# Designing a nanobody against a gamma-glutamylcyclotransferase family protein

Our target is a gamma-glutamylcyclotransferase family protein from Tylenchina: MTYERHLVFLYGTLKTGEPNHHVLNNPDTGVHELIGIGHTIEKFTLVIATQFNIPFLLNEPGKGHQITGEIYSVDEKKLAELDRLEDYPNLYKREKHSIKMINDEVLHAWIYLLPIWSEEIVQTASAPLQIYNSNGPHGRVLEKTKILEIMERENLNLFQLIKGTQEI

We start from this nanobody, numbered sequentially along its chain: QVQLVESGGGLVQAGGSLRLSCAASGISLSNYNMGWYRQAPGKERELVAGILSYGDPTYYADSVKGRFTISRDNAKNTVYLQMNSLKPEDTAVYYCAAINPSGFRVAYWGQGTQVTVSS

Predicted complex (target, then binder):
Amino acid sequence: MTYERHLVFLYGTLKTGEPNHHVLNNPDTGVHELIGIGHTIEKFTLVIATQFNIPFLLNEPGKGHQITGEIYSVDEKKLAELDRLEDYPNLYKREKHSIKMINDEVLHAWIYLLPIWSEEIVQTASAPLQIYNSNGPHGRVLEKTKILEIMERENLNLFQLIKGTQEI
Amino acid sequence: QVQLVESGGGLVQAGGSLRLSCAASGISLSNYNMGWYRQAPGKERELVAGILSYGDPTYYADSVKGRFTISRDNAKNTVYLQMNSLKPEDTAVYYCAAINPSGFRVAYWGQGTQVTVSS
Repeated sequence: MTYERHLVFLYGTLKTGEPNHHVLNNPDTGVHELIGIGHTIEKFTLVIATQFNIPFLLNEPGKGHQITGEIYSVDEKKLAELDRLEDYPNLYKREKHSIKMINDEVLHAWIYLLPIWSEEIVQTASAPLQIYNSNGPHGRVLEKTKILEIMERENLNLFQLIKGTQEI
Repeated sequence: QVQLVESGGGLVQAGGSLRLSCAASGISLSNYNMGWYRQAPGKERELVAGILSYGDPTYYADSVKGRFTISRDNAKNTVYLQMNSLKPEDTAVYYCAAINPSGFRVAYWGQGTQVTVSS
């Protein structure tokens, strides 16, 4: 409150009950508070893509769906940690967008968006989703134990797989 | 300022053991997937062992399964590699790596520690 706080809209693996939520809960990297559940006023394309079944929110405003997710209030330290873990600004960018909460209040929150994506994303993408749950009905479960093995065995550069050759 | 500092390398006879340590500052290791990589002379760097940030699942290269154990002590912000039944082919520089959980890209590398296994 008295120190700078930021609202962040989380739609993927950082949400409550999802595989990376522990990052948000880590007290050594700042403080957070769940504000509530809401959806983006703008439409975006949320897909699960690549052989690793990673969720991506594509920066295609006006396409897809209004996205359901969670809004958190975080301090500067936690925002910096989220930026670090999302590889902002190299992989993701973040922008402020309007979120309509269940109680009809409109809040303005940071959203991490994939600004550039490869043909691999397009070719492997799920149907657009309104909400992501790692164990949802999409049949595309993130296989954590195999990711390191596959990346090493195939000498795979996941950053290039996501962004393609136009990245520099 | 982020630093990963390896220690515990050295010269050991085949069949012996070493324990490598990787102490981190500037980041919380519990938020990262952690890996031990190695690079032998004339070879490419390879992932030897990994430990994921969520639930602590582990990965081991086939060449070290059953002999090496990765572990994490979040209170000390340190990752370990226990290396048992060492073979000459394990000779390499060993690197600690912090891997972004979102893109599985190595965000930070340590400086490396030499392990030499003599016959």

Every structure and binding outcome here is a computed prediction, with nothing measured.

## 1. S30H and L52W

With S30H and L52W, the binder's engagement with the target likely fades sharply. In CDR1, His30 rests against target Asn26 without the hydrogen bond that Ser30 makes. In CDR2, Trp52 keeps leucine's contacts with target Lys144 and Leu148, adding Ile147 and a hydrogen bond to the Lys144 backbone. Meanwhile, binder Ser102 loses its bond to the backbone of target Leu85. These mixed changes don't readily explain so large a drop.

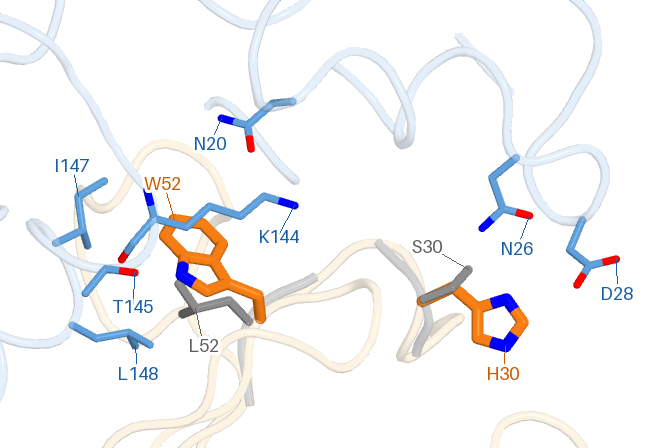
L52W and S30H, old side chains in gray and new in orange, with target residues including Asn26, Lys144 and Leu148 in blue. Throughout, dashed lines are the polar contacts of just the one model drawn; the discussion ignores those that don't recur across predictions.

## 2. Y54W and F104V

Put Y54W and F104V in the binder, and it likely binds on par with the parent, our best design so far. The nanobody shifts on the target. Trp54 keeps target Pro19 but exchanges His22 for Lys144 and Ile147. In CDR3, Val104 gives up target Ile147, Leu148 and Met151, keeps Leu158, and finds Phe159 and Ile162. One set of hydrophobic contacts may be compensating for another. We keep the parent.

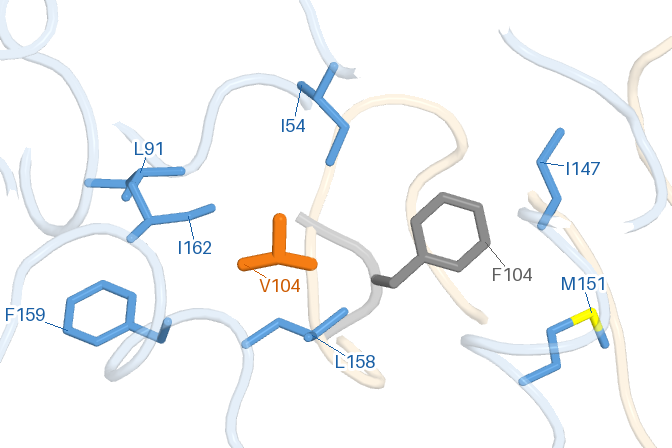
F104V, with target residues including Ile147, Met151, Leu158 and Phe159.

## 3. S30N and Y32I

Next come S30N and Y32I, and the predicted verdict is a large loss. In the parent, Ser30 hydrogen-bonds to target Asn26, and Tyr32 lies against target Leu85. The variant cannot be placed reliably on the target, so we have no new contacts to explain the result.

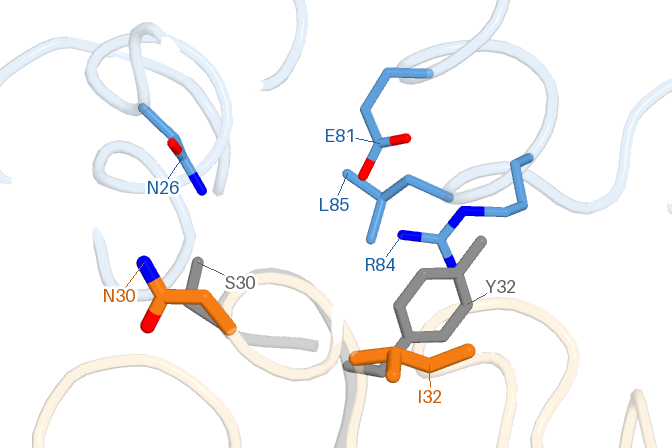
S30N and Y32I, with target Asn26, Glu81, Arg84 and Leu85.

## 4. L52T and R105Q

For L52T and R105Q, modelled binding deteriorates greatly relative to the parent, and no dependable complex emerges. Threonine offers less hydrophobic surface than Leu52 presents to target Lys144 and Leu148. Arg105 touches target Phe159 and forms a salt bridge with Asp87, which neutral glutamine cannot reproduce. Either loss could matter.

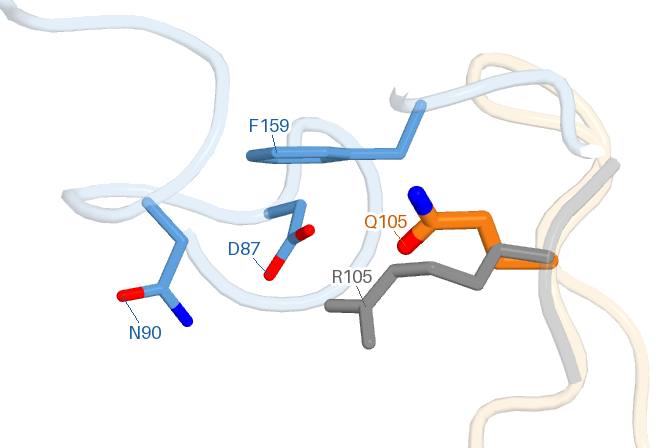
R105Q, with target Asp87, Asn90 and Phe159.

## 5. S102D and G103E

Here we examine S102D and G103E, and predicted binding is greatly diminished. Ser102 hydrogen-bonds to target Glu86 and the Leu85 backbone, whereas Asp102 bonds to Thr13 and sits close to Glu86. Gly103 only grazes the target, but Glu103 presses against its Asp87 and Leu91. Each new carboxylate thus has an acidic neighbour, which makes repulsion a plausible cause.

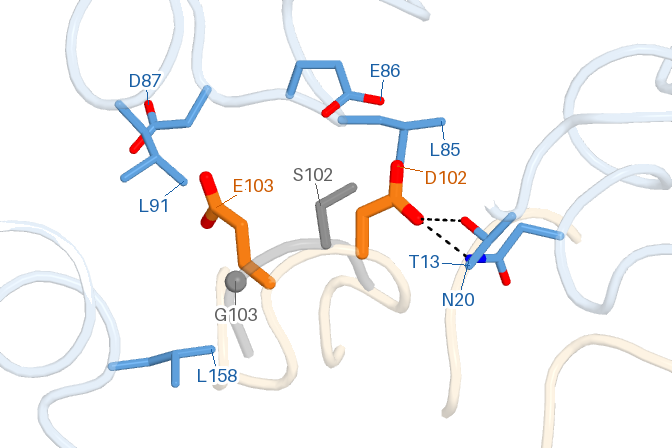
S102D and G103E, with target residues including Thr13, Glu86, Asp87 and Leu91.

## 6. N31P and Y59N

The N31P and Y59N variant's hold on the target likely weakens severely. Asn31 hydrogen-bonds to target Asn26 and Glu81, while Tyr59 covers target Leu148 and Glu149. Proline cannot make those bonds and restricts the backbone, and asparagine lacks tyrosine's broad ring. The variant's placement is too uncertain to tell whether either effect is responsible.

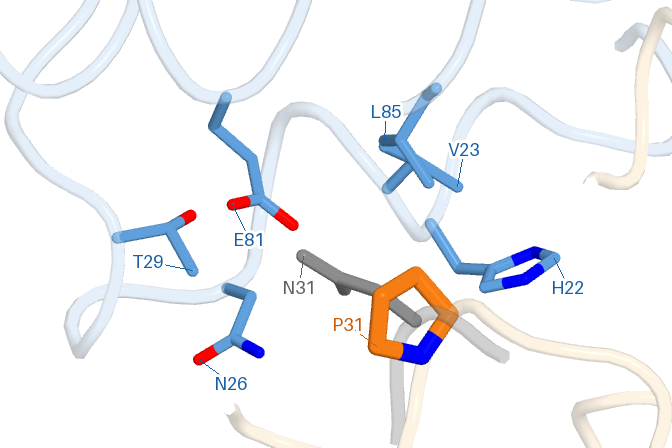
N31P, with target residues including Val23, Asn26 and Glu81.

## 7. S30Y and S102R

With S30Y and S102R, we likely have a better binder than the parent. Tyr30 trades serine's hydrogen bond for packing against target His22 and Asn26. Arg102 reaches farther than serine, forming a salt bridge with target Glu86 and hydrogen bonds to Tyr11, Tyr92 and the Pro55 backbone.

The nanobody also shifts, bringing its Asn33, Tyr37 and Leu47 onto target Met151 and separating its Glu46 from the like-charged target Glu152. A positive charge seems to suit the acidic loop around Glu86, although we cannot credit either replacement alone. Both go forward in the new parent.

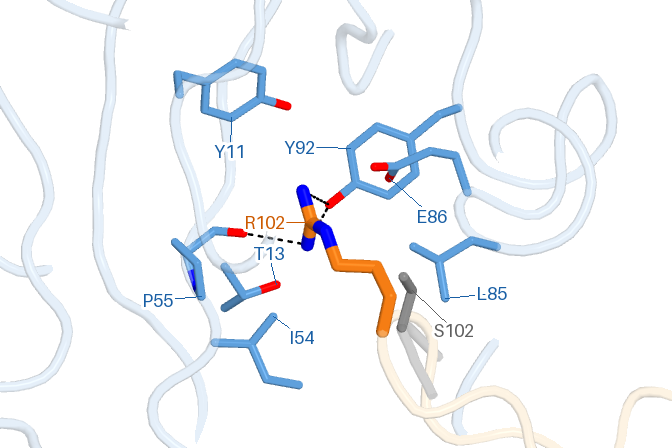
S102R, with target residues including Tyr11, Pro55, Glu86 and Tyr92.

## 8. S28E and P101A

We turn to S28E and P101A, where the computed verdict is a heavy loss. In the parent, Ser28 hydrogen-bonds to target Asn26, and Pro101 nestles against target Asn20 and Leu85, its backbone bonding to Asn20. Alanine might loosen CDR3, but without a trustworthy model of the complex, that remains a guess.

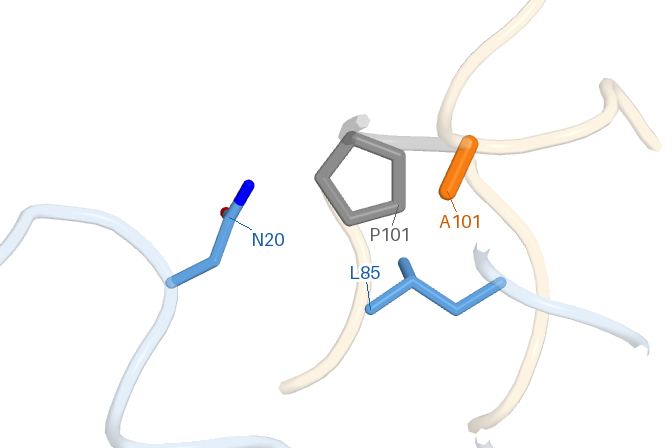
P101A, with target Asn20 and Leu85.

## 9. M34I and P57D

For M34I and P57D, expected binding improves on the parent. Ile34, like the methionine, only brushes target Met151. Asp57 lies against target Lys144 as proline does, but now offers a negative charge to a positive neighbour. Elsewhere, the binder's framework Arg45 gains a salt bridge with target Glu154. Better charge matching may contribute, though the local contacts change little. We carry both replacements forward.

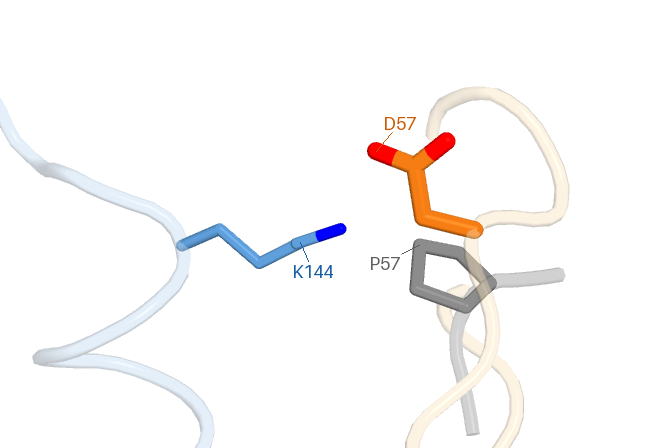
P57D, with target Lys144.

## 10. S53G and R102Y

Now consider S53G and R102Y, which together greatly diminish predicted binding. Gly53 loses serine's hydrogen bond and most of its contact with target His22. Tyr102 hydrogen-bonds to target Glu86, but arginine's salt bridge and its bonds to Pro55 and Tyr92 disappear. Nearby, binder Asn100 loses a bond to the backbone of target Arg84. The cost probably comes from weakening polar contacts in two loops at once.

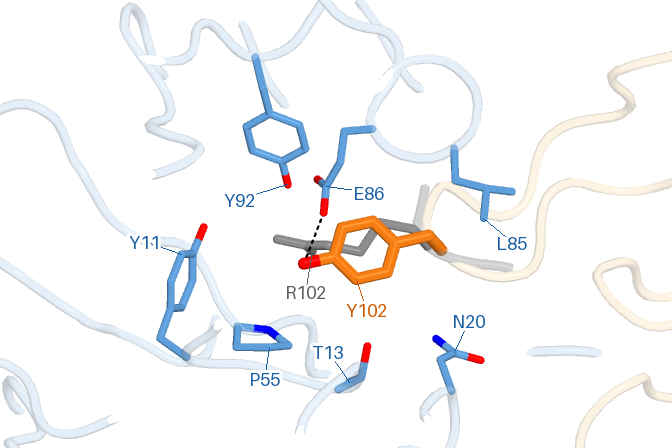
R102Y, with target residues including Pro55, Glu86 and Tyr92.

## 11. Y59R and G103T

With Y59R and G103T, engagement with the target likely intensifies. Arg59 preserves tyrosine's packing against target Leu148 and turns a hydrogen bond with Glu152 into a salt bridge. Arginine seems well suited here, with a hydrocarbon stem for the leucine and a charged tip for the glutamate.

Thr103 reaches target Leu91, where glycine offers no side chain, and binder Arg105 picks up contact with target Phe159. Either replacement could help, and both join the parent.

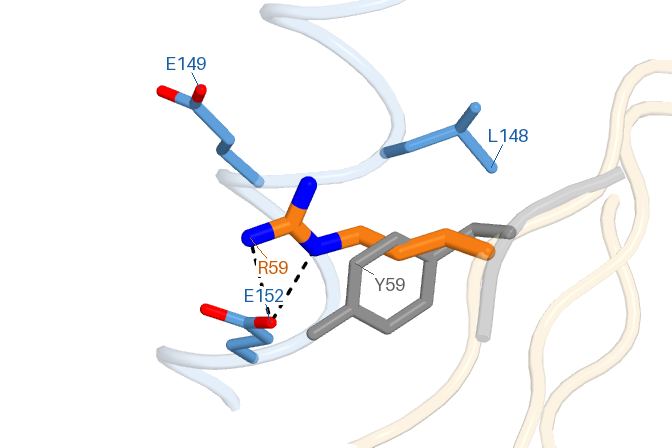
Y59R, with target Leu148, Glu149 and Glu152.

## 12. G35V and F104V

On G35V and F104V, the predicted verdict is a loss. In this parent, Phe104 sits among target Ile54, Leu142, Ile147 and Ile150. Val104 keeps only Ile54, adding target Phe52 and Leu158. Position 35 hardly meets the target either way, yet the binder's Tyr37 and Arg45 lose their hold on target Glu154, and Tyr37 its bond to Met151. Both the smaller side chain at 104 and the disturbed framework contacts could contribute.

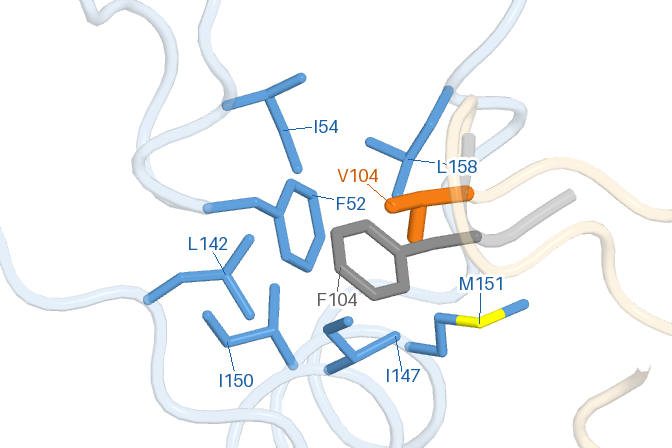
F104V, with target residues including Phe52, Ile54, Leu142 and Ile147.

## 13. S53L and F104V

When we pair S53L with F104V, modelled binding deteriorates steeply from the parent. Leu53 loses serine's bond to target His22 and finds no stable partner, while Val104 retains only target Ile150. Binder Tyr54 and Asp57 also come away from target Lys144. This suggests that CDR2 needs a small polar residue at 53, though no variant isolates that position.

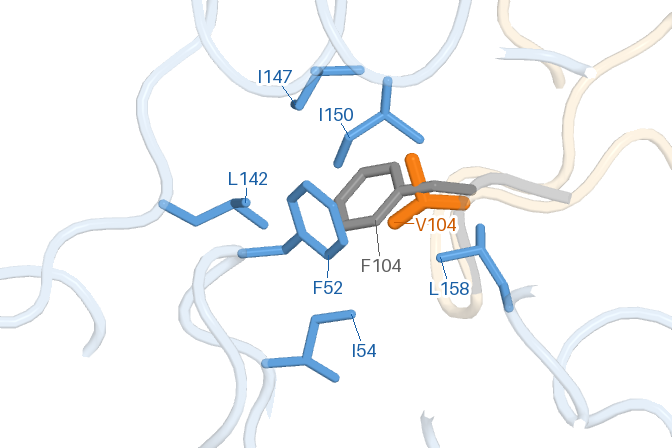
F104V, with target residues including Ile54, Ile147 and Ile150.

## 14. N31R and Y32S

Here we look at N31R and Y32S, and expected binding is much diminished. Arg31 gains a salt bridge with target Glu81, but gives up asparagine's bond to Asn26 and approaches the positive Arg84. Binder Ser28 and Tyr30 lose target Asn26 too, although Tyr54 picks it up. Position 32 makes little contact before or after. One new salt bridge apparently cannot pay for rearranging the CDR1 contacts.

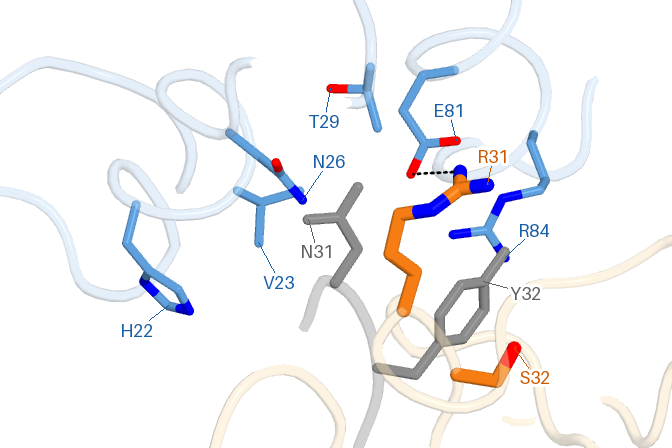
N31R and Y32S, with target residues including Asn26, Glu81 and Arg84.

## 15. Y32Q and R102Y

The Y32Q and R102Y variant's engagement with the target likely fades. Gln32, like the tyrosine, stays at the fringe of the interface. Tyr102 this time preserves the hydrogen bonds to target Tyr92 and the Pro55 backbone, but again the Glu86 salt bridge is gone. Binder Pro101 also loses target Asn20, and Thr103 loses Leu91. Both variants with Tyr102 fall behind, which is consistent with charge mattering here.

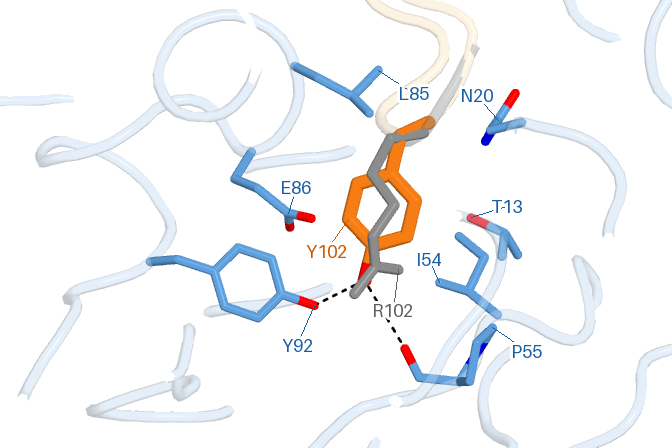
R102Y, with target residues including Ile54, Pro55, Glu86 and Tyr92.

## What this target wants

The best design comes from variant 11 and is predicted to bind far better than our starting point. It carries S30Y, M34I, P57D, Y59R, S102R and G103T: QVQLVESGGGLVQAGGSLRLSCAASGISLYNYNIGWYRQAPGKERELVAGILSYGDDTRYADSVKGRFTISRDNAKNTVYLQMNSLKPEDTAVYYCAAINPRTFRVAYWGQGTQVTVSS

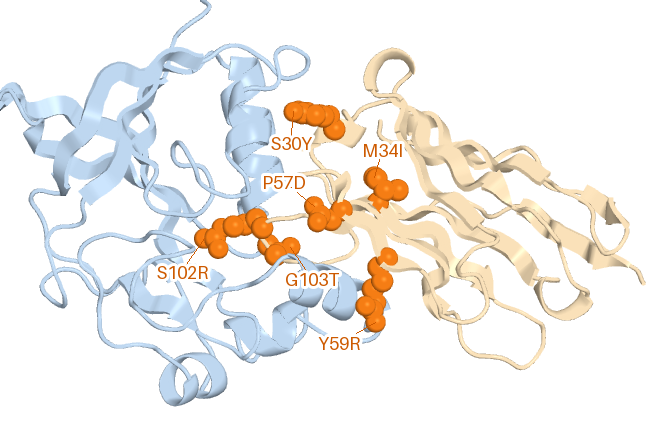
The whole final complex, target in pale blue and binder in pale orange, with side chains that differ from the start as orange spheres.

Because the replacements come in pairs, our lessons about single positions are inferences. Above all, the predictions favor complementary charges. Binder Arg102 pairs with target Glu86, Arg105 with Asp87 and Glu167, Arg59 with Glu152, and Arg45 with Glu154. In the final model, binder Asp57 also forms a salt bridge with target Lys144.

They favor compact polar side chains at binder positions 28, 31 and 53, bonding to target Asn26, Glu81 and His22, with Tyr30 packed alongside. Nonpolar contact comes from binder Leu52 on target Ile147 and Leu148, Pro101 on Leu85, Thr103 on Leu91, and Phe104 in the hydrophobic patch around Ile54 and Ile150.

The predictions argue against acidic residues at binder positions 102 and 103, removing the positive charge at 102 or 105, and disturbing Asn31 or Ser53. Valine at 104 is tolerated only in the early variant with Trp54, so in the final arrangement they favor keeping the aromatic ring.